# Side-chain swaps in a minibinder for a Methanothrix PIN-like protein

The target was a DUF5615 family PIN-like protein from Methanothrix.

Target sequence: MRLLADENVPIKAIELLRKMGYDVLSISESTPQACDRDIMMLAEREGRILLTFDKDFGELAFNSITKPSCGIILFRIPLRSADYIALFIAGIIESGCDWPGNFAVVEPGRIRLRKL

Starting minibinder: MSKRRRRRERRELKRIERMFEEVQREVEEEPVDERLISRLLKLVVRLFELGRETKDPEIRRKIRKLLAKMRKFIWKILAKLEEREKQ

Backbone model:
Amino acid sequence: MRLLADENVPIKAIELLRKMGYDVLSISESTPQACDRDIMMLAEREGRILLTFDKDFGELAFNSITKPSCGIILFRIPLRSADYIALFIAGIIESGCDWPGNFAVVEPGRIRLRKL
Amino acid sequence: MSKRRRRRERRELKRIERMFEEVQREVEEEPVDERLISRLLKLVVRLFELGRETKDPEIRRKIRKLLAKMRKFIWKILAKLEEREKQ
């Protein structure tokens, strides 16, 4: 499973996902000035699931010609600690949910999928 | 060298199991807080590191079983934490 982490995904979450064996590309490490459209195009080009905290990706994705076919996961969770966020994201990625073709909104105890 | 390394790895795995059991008991008695979350993260990281380093298939199999238990527990704990925040 290949992932693309938006600039707002904490480094501890990225490090945990990499230790778990996932191929994670970090916008913060590679292209920190990339706009949201460029990030979506990169995700589609490389076959990566996009991880983000930015709700604006929803409107962009549904109104765009180029969509990440592997899916987008929007985390709407409390910004407690990096440790909390790392465990939460890791748990969601391990959940076995069907991400491809979907815009997922993830909240504590709830996952909502909307077909792209 | 492999016998000495294998014994060290088994001891580390047992330490992690004991620490996880302690966390499970604490959750039965005390509210979940950020200190407990940090402890769980440290245990998960130690298990993945041990799993990457070990060449013993039996130790690797035990690690996978323990990680599965920890994933279920962690998901429950994170859900419990959010329920309490809504009250």

All structures and binding outcomes here were predicted by computation, and none were measured.

## E to T at position 34

The binder's E34, in helix 2, made a hydrogen bond to S81 in a target loop. Swapping it for threonine was predicted to diminish binding sharply, and the starting design remained the parent sequence. The candidate could not be placed on the target with confidence. Threonine is shorter and less suited to helices, but without a reliable structure the cause stayed uncertain.

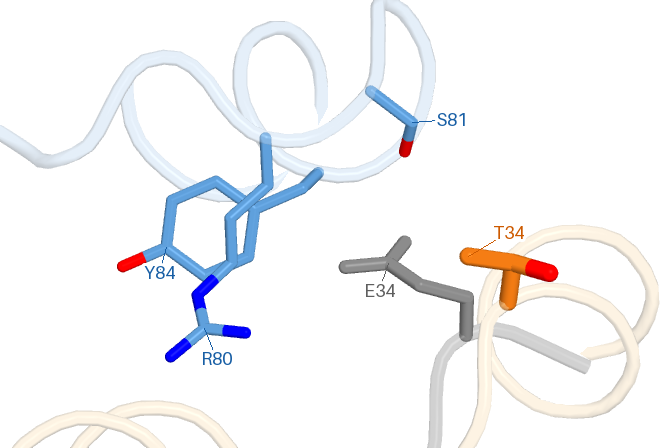
E to T at position 34 near target R80, S81 and Y84, with the old side chain gray, the new one orange and target residues blue. Dashes in these pictures mark polar contacts in a single prediction; the description keeps to bonds found in a majority of the models.

## E to Q at position 85

In the binder's helix 3, E85 formed a salt bridge with target R80. Glutamine left predicted binding about the same and was not kept. Its neutral amide hydrogen-bonded to R80 and rested against it, suggesting that a negative charge was optional here.

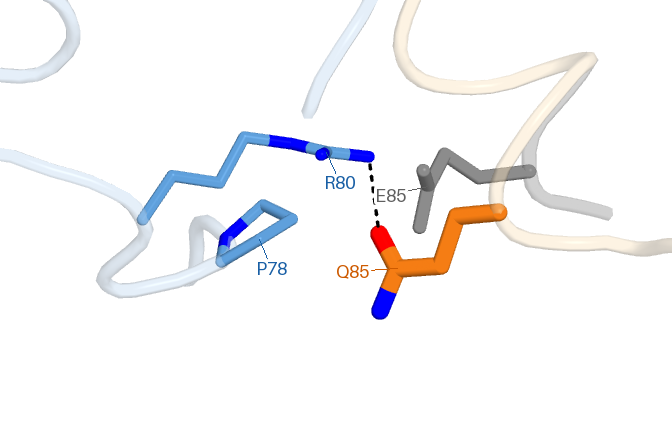
E to Q at position 85, with target P78 and R80.

## L to Y at position 41

L41, in binder helix 2, lay against target D83 and L87. The tyrosine candidate was a far better predicted binder and became the parent sequence.

Y41 kept those contacts, reached target K12, L16 and A86, and hydrogen-bonded to the K12 backbone. The binder's V44 also met target L87. The larger ring probably filled space between target helices that leucine had left open.

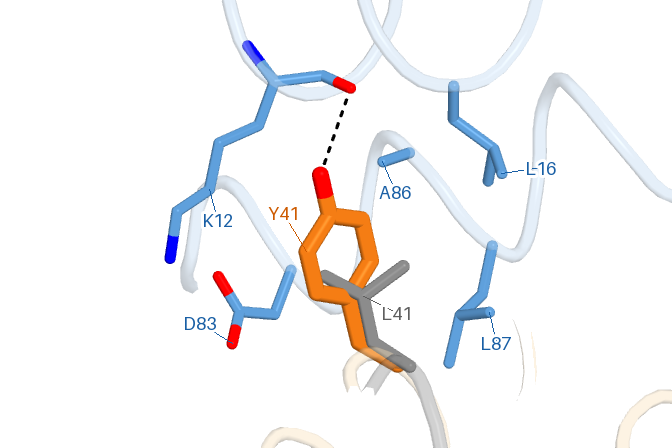
L to Y at position 41, among target K12, L16, D83, A86 and L87.

## E to R at position 85

The binder's E85 still leaned on target R80 and formed a salt bridge with it. Reversing the charge made little difference to predicted binding, so glutamate stayed. R85 put a positive charge near R80 at no evident cost, perhaps because flexible side chains near the binder's end can remain surrounded by water.

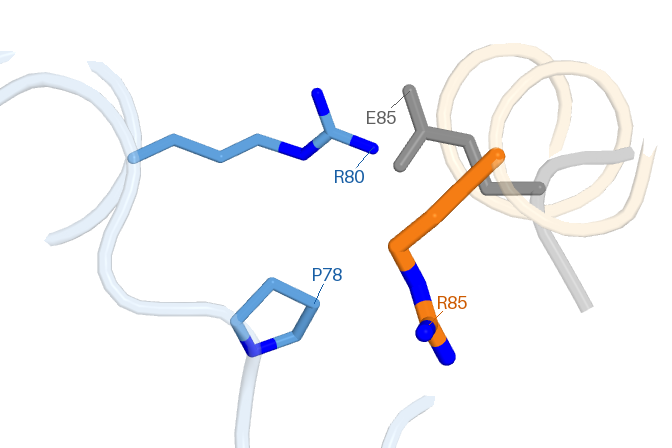
E to R at position 85, beside target P78 and R80.

## R to K at position 64

R64, in binder helix 3, had no lasting contact with the target. Predicted binding held level with lysine, and the parent sequence was retained. K64 also stayed clear of the target and preserved the charge, so little had changed.

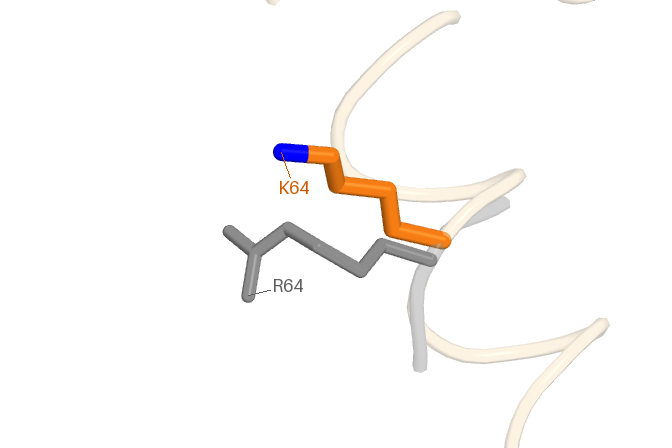
R to K at position 64, with no target residue close enough to draw.

## I to E at position 37

I37, in binder helix 2, nestled against target D83 and Y84. Glutamate made this candidate a much poorer predicted binder, and it was dropped.

E37 still touched Y84 and gained a salt bridge to target R80 and a hydrogen bond to S81. Binder V32, E34 and L40 picked up contacts too. However, the hydrogen bonds from binder E34 to target S81 and from binder S38 to target D83 disappeared, as did the binder's E85 salt bridge. Replacing a hydrophobic group with a charge beside the acidic D83 may have unsettled the whole patch.

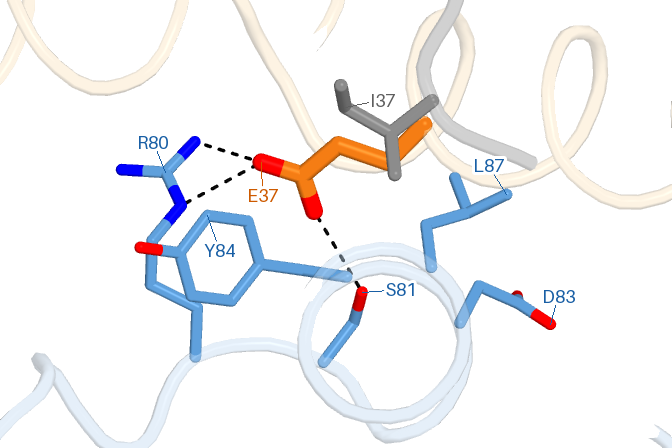
I to E at position 37, with target R80, S81, D83, Y84 and L87.

## L to Q at position 81

The binder's L81, in helix 3, rested on target R80 and Y84. The swap to glutamine was predicted to diminish binding and was not carried forward. Q81 stayed against R80 and hydrogen-bonded to it, but lost Y84. The polar bond apparently could not replace hydrophobic contact with that ring.

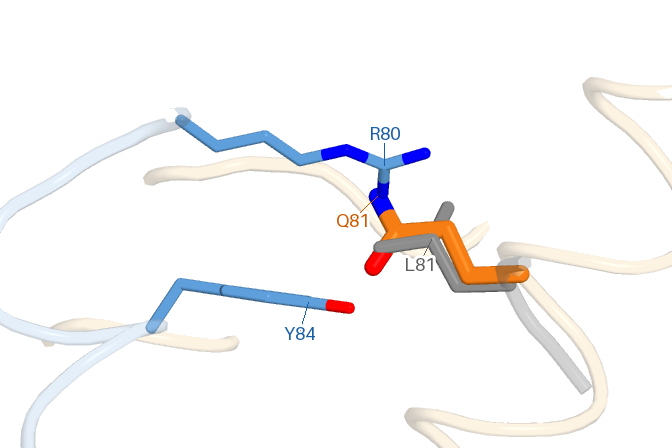
L to Q at position 81, near target R80 and Y84.

## F to Y at position 48

F48, in binder helix 2, touched target M20. Tyrosine was predicted to boost binding, and this candidate took over as the parent sequence. Y48 lay across target L16, K19 and M20, while binder E49 settled against K19. The gain likely came from the ring covering more of this target helix.

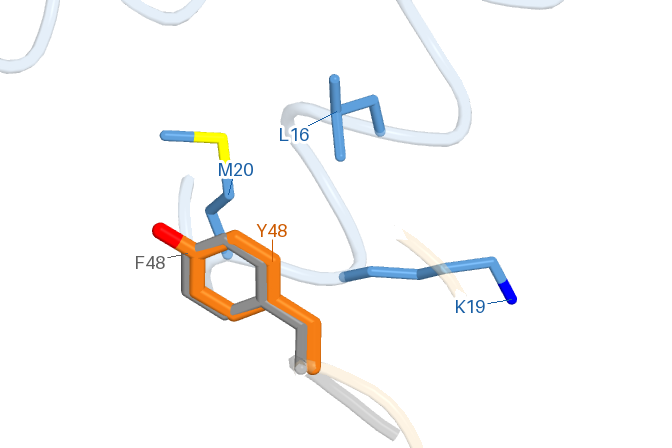
F to Y at position 48, with target L16, K19 and M20.

## L to F at position 78

In binder helix 3, L78 sat against target Y84 and F88. Phenylalanine gave a better predicted binder and was carried forward.

F78 kept both aromatic neighbors and added target L87. Elsewhere, binder Y48 gained a hydrogen bond to target E94, while binder E85 lost its close packing with target R80. A ring of this size seemed to fit the hydrophobic patch more fully than leucine.

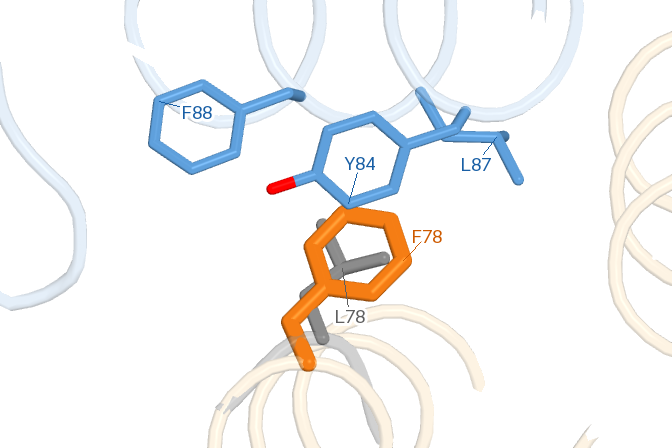
L to F at position 78, alongside target Y84, L87 and F88.

## Y to F at position 41

The binder's Y41 contacted target K12, L16, D83, A86 and L87, and hydrogen-bonded to the K12 backbone. Removing its hydroxyl left predicted binding essentially unchanged, and tyrosine stayed. F41 lost the hydrogen bond but kept all the packing, which pointed to the ring as the source of the earlier gain.

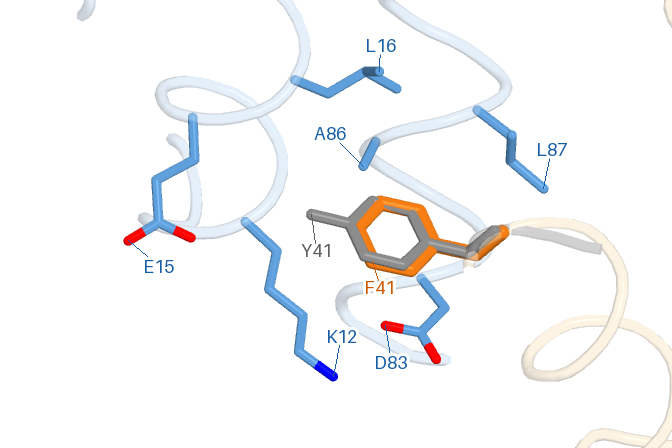
Y to F at position 41, among target K12, E15, L16, D83, A86 and L87.

## R to W at position 52

R52, in binder helix 2, leaned against target K19. The tryptophan candidate was neither a better nor a poorer predicted binder and was set aside. W52 hydrogen-bonded to the K19 backbone and touched target G21. Exchanging one peripheral contact for others may have been an even trade.

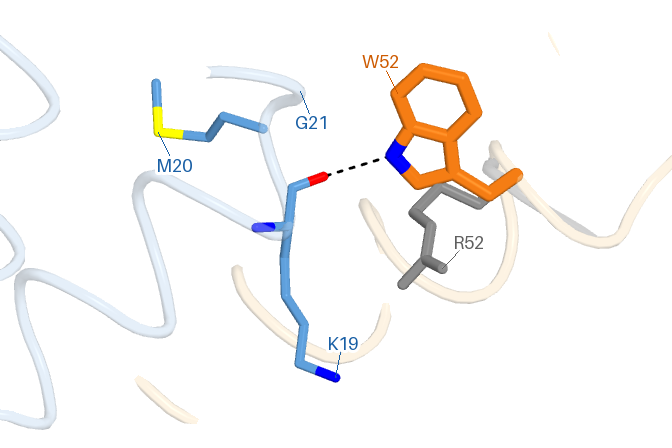
R to W at position 52, near target K19, M20 and G21.

## F to W at position 78

The binder's F78 was lodged against target Y84, L87 and F88. Enlarging it to tryptophan was predicted to diminish binding severely, so phenylalanine remained.

W78 touched the same residues, and binder L40 reached target L87. But binder Y48 lost its hydrogen bond to target E94, binder W75 left target G91, and binder E82 lost its salt bridge to target R80. The double ring was probably too bulky and pushed other contacts out of alignment.

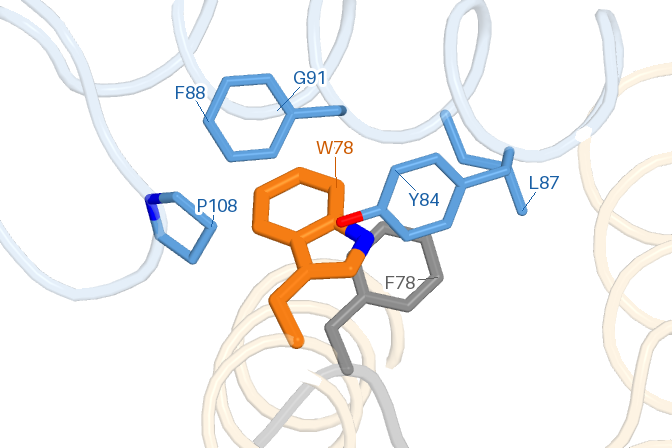
F to W at position 78, with target Y84, L87, F88, G91 and P108.

## V to L at position 44

V44, in binder helix 2, touched target L16 and L87. Leucine brought no appreciable change in predicted binding and was not adopted. It met the same leucines, so either aliphatic side chain appeared sufficient.

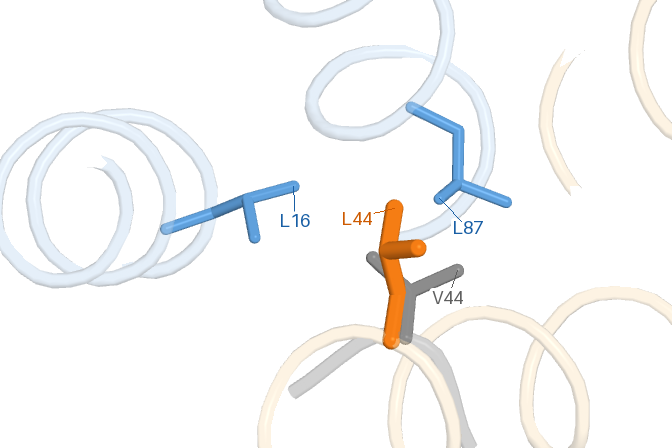
V to L at position 44, beside target L16 and L87.

## E to A at position 28

E28, in binder helix 1, made no consistent contact with the target. The alanine candidate matched the parent sequence in predicted binding and did not replace it. A28 was also off the interface, which likely explained the tolerance.

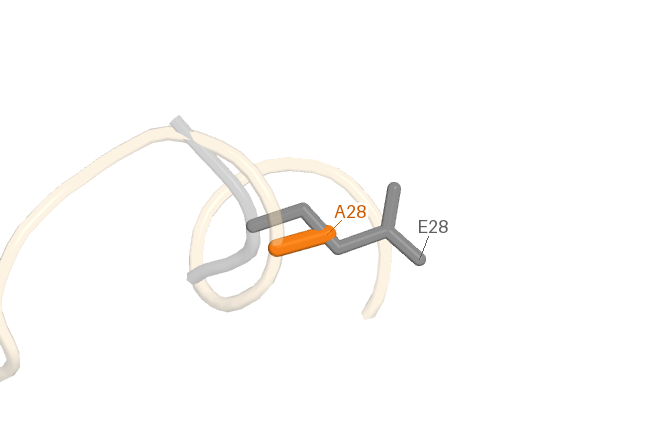
E to A at position 28, with no target residue near enough to show.

## S to N at position 38

The binder's S38, in helix 2, hydrogen-bonded to target D83. With asparagine, predicted binding was much the same, and serine stayed. N38 preserved the bond and added some packing against D83, suggesting that either small donor could serve.

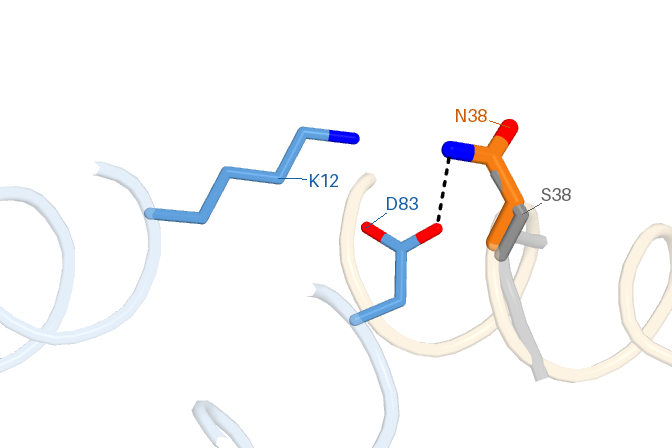
S to N at position 38, with target K12 and D83.

## E to F at position 82

E82, in binder helix 3, formed a salt bridge with target R80 and touched target P108. Phenylalanine was predicted neither to boost nor to diminish binding and was not kept. F82 retained only the P108 contact. Either the salt bridge contributed little or the ring's contact with proline made up for it.

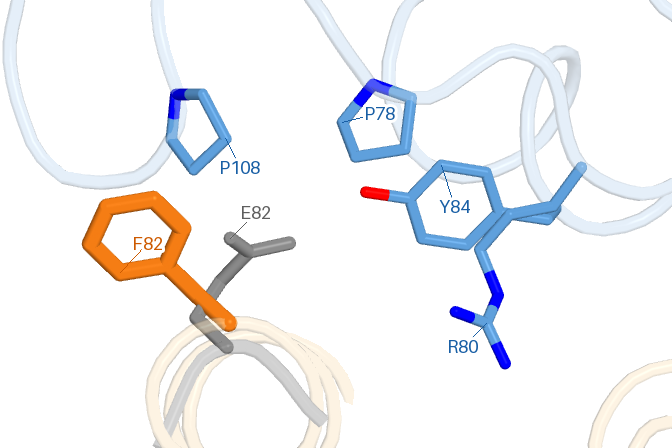
E to F at position 82, near target P78, R80, Y84 and P108.

## L to A at position 36

L36, in binder helix 2, did not reliably touch the target. Trimming it to alanine left predicted binding about level, and the parent sequence stood. A36 also stayed off the interface. Binder R52 slipped away from target K19, a distant change with no obvious explanation.

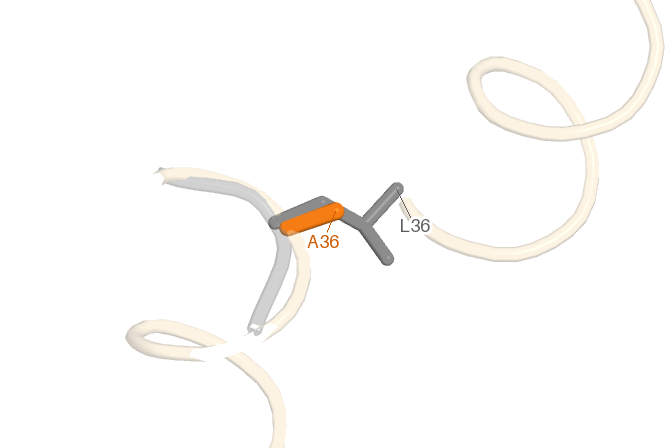
L to A at position 36, with no target residue within drawing range.

## What the predictions favored

The best design carried L to Y at position 41, F to Y at position 48 and L to F at position 78. It was a far better predicted binder than the start, with a confidently modelled interface.

Final minibinder: MSKRRRRRERRELKRIERMFEEVQREVEEEPVDERLISRLYKLVVRLYELGRETKDPEIRRKIRKLLAKMRKFIWKIFAKLEEREKQ

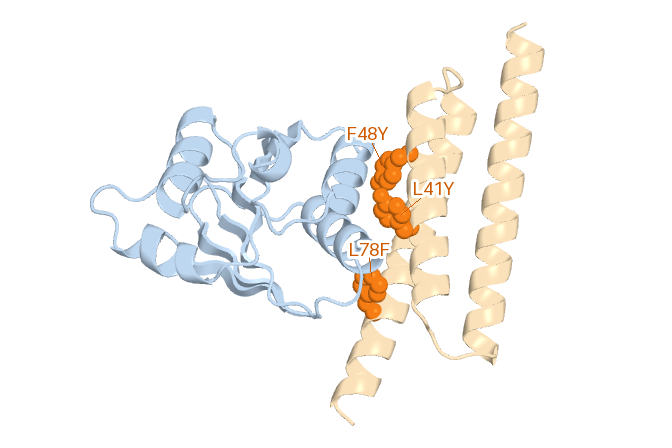
The final complex, with the target pale blue, the binder pale orange and side chains that differ from the start as orange spheres.

The predictions favored well-fitted aromatic rings from binder helices 2 and 3 over the target's hydrophobic surface. Binder position 41 suited tyrosine or phenylalanine, spanning target L16, A86 and L87. Position 48 preferred tyrosine across target L16, K19 and M20. Position 78 preferred phenylalanine against target Y84, L87 and F88, with leucine apparently too small and tryptophan too large.

Around those rings, the models favored hydrophobic binder residues at 37 and 81 beside target Y84, and glutamate at 34 by target S81. Valine or leucine served at 44, and serine or asparagine at 38. The binder's V45, E49, R71, I74 and W75 also contacted the target but were never varied. Binder positions 52, 82 and 85 tolerated very different side chains.

The swaps to avoid, by these predictions, were threonine at binder position 34, tryptophan at 78, and trading hydrophobic contact at 37 or 81 for a polar side chain, even one that formed new bonds to target R80.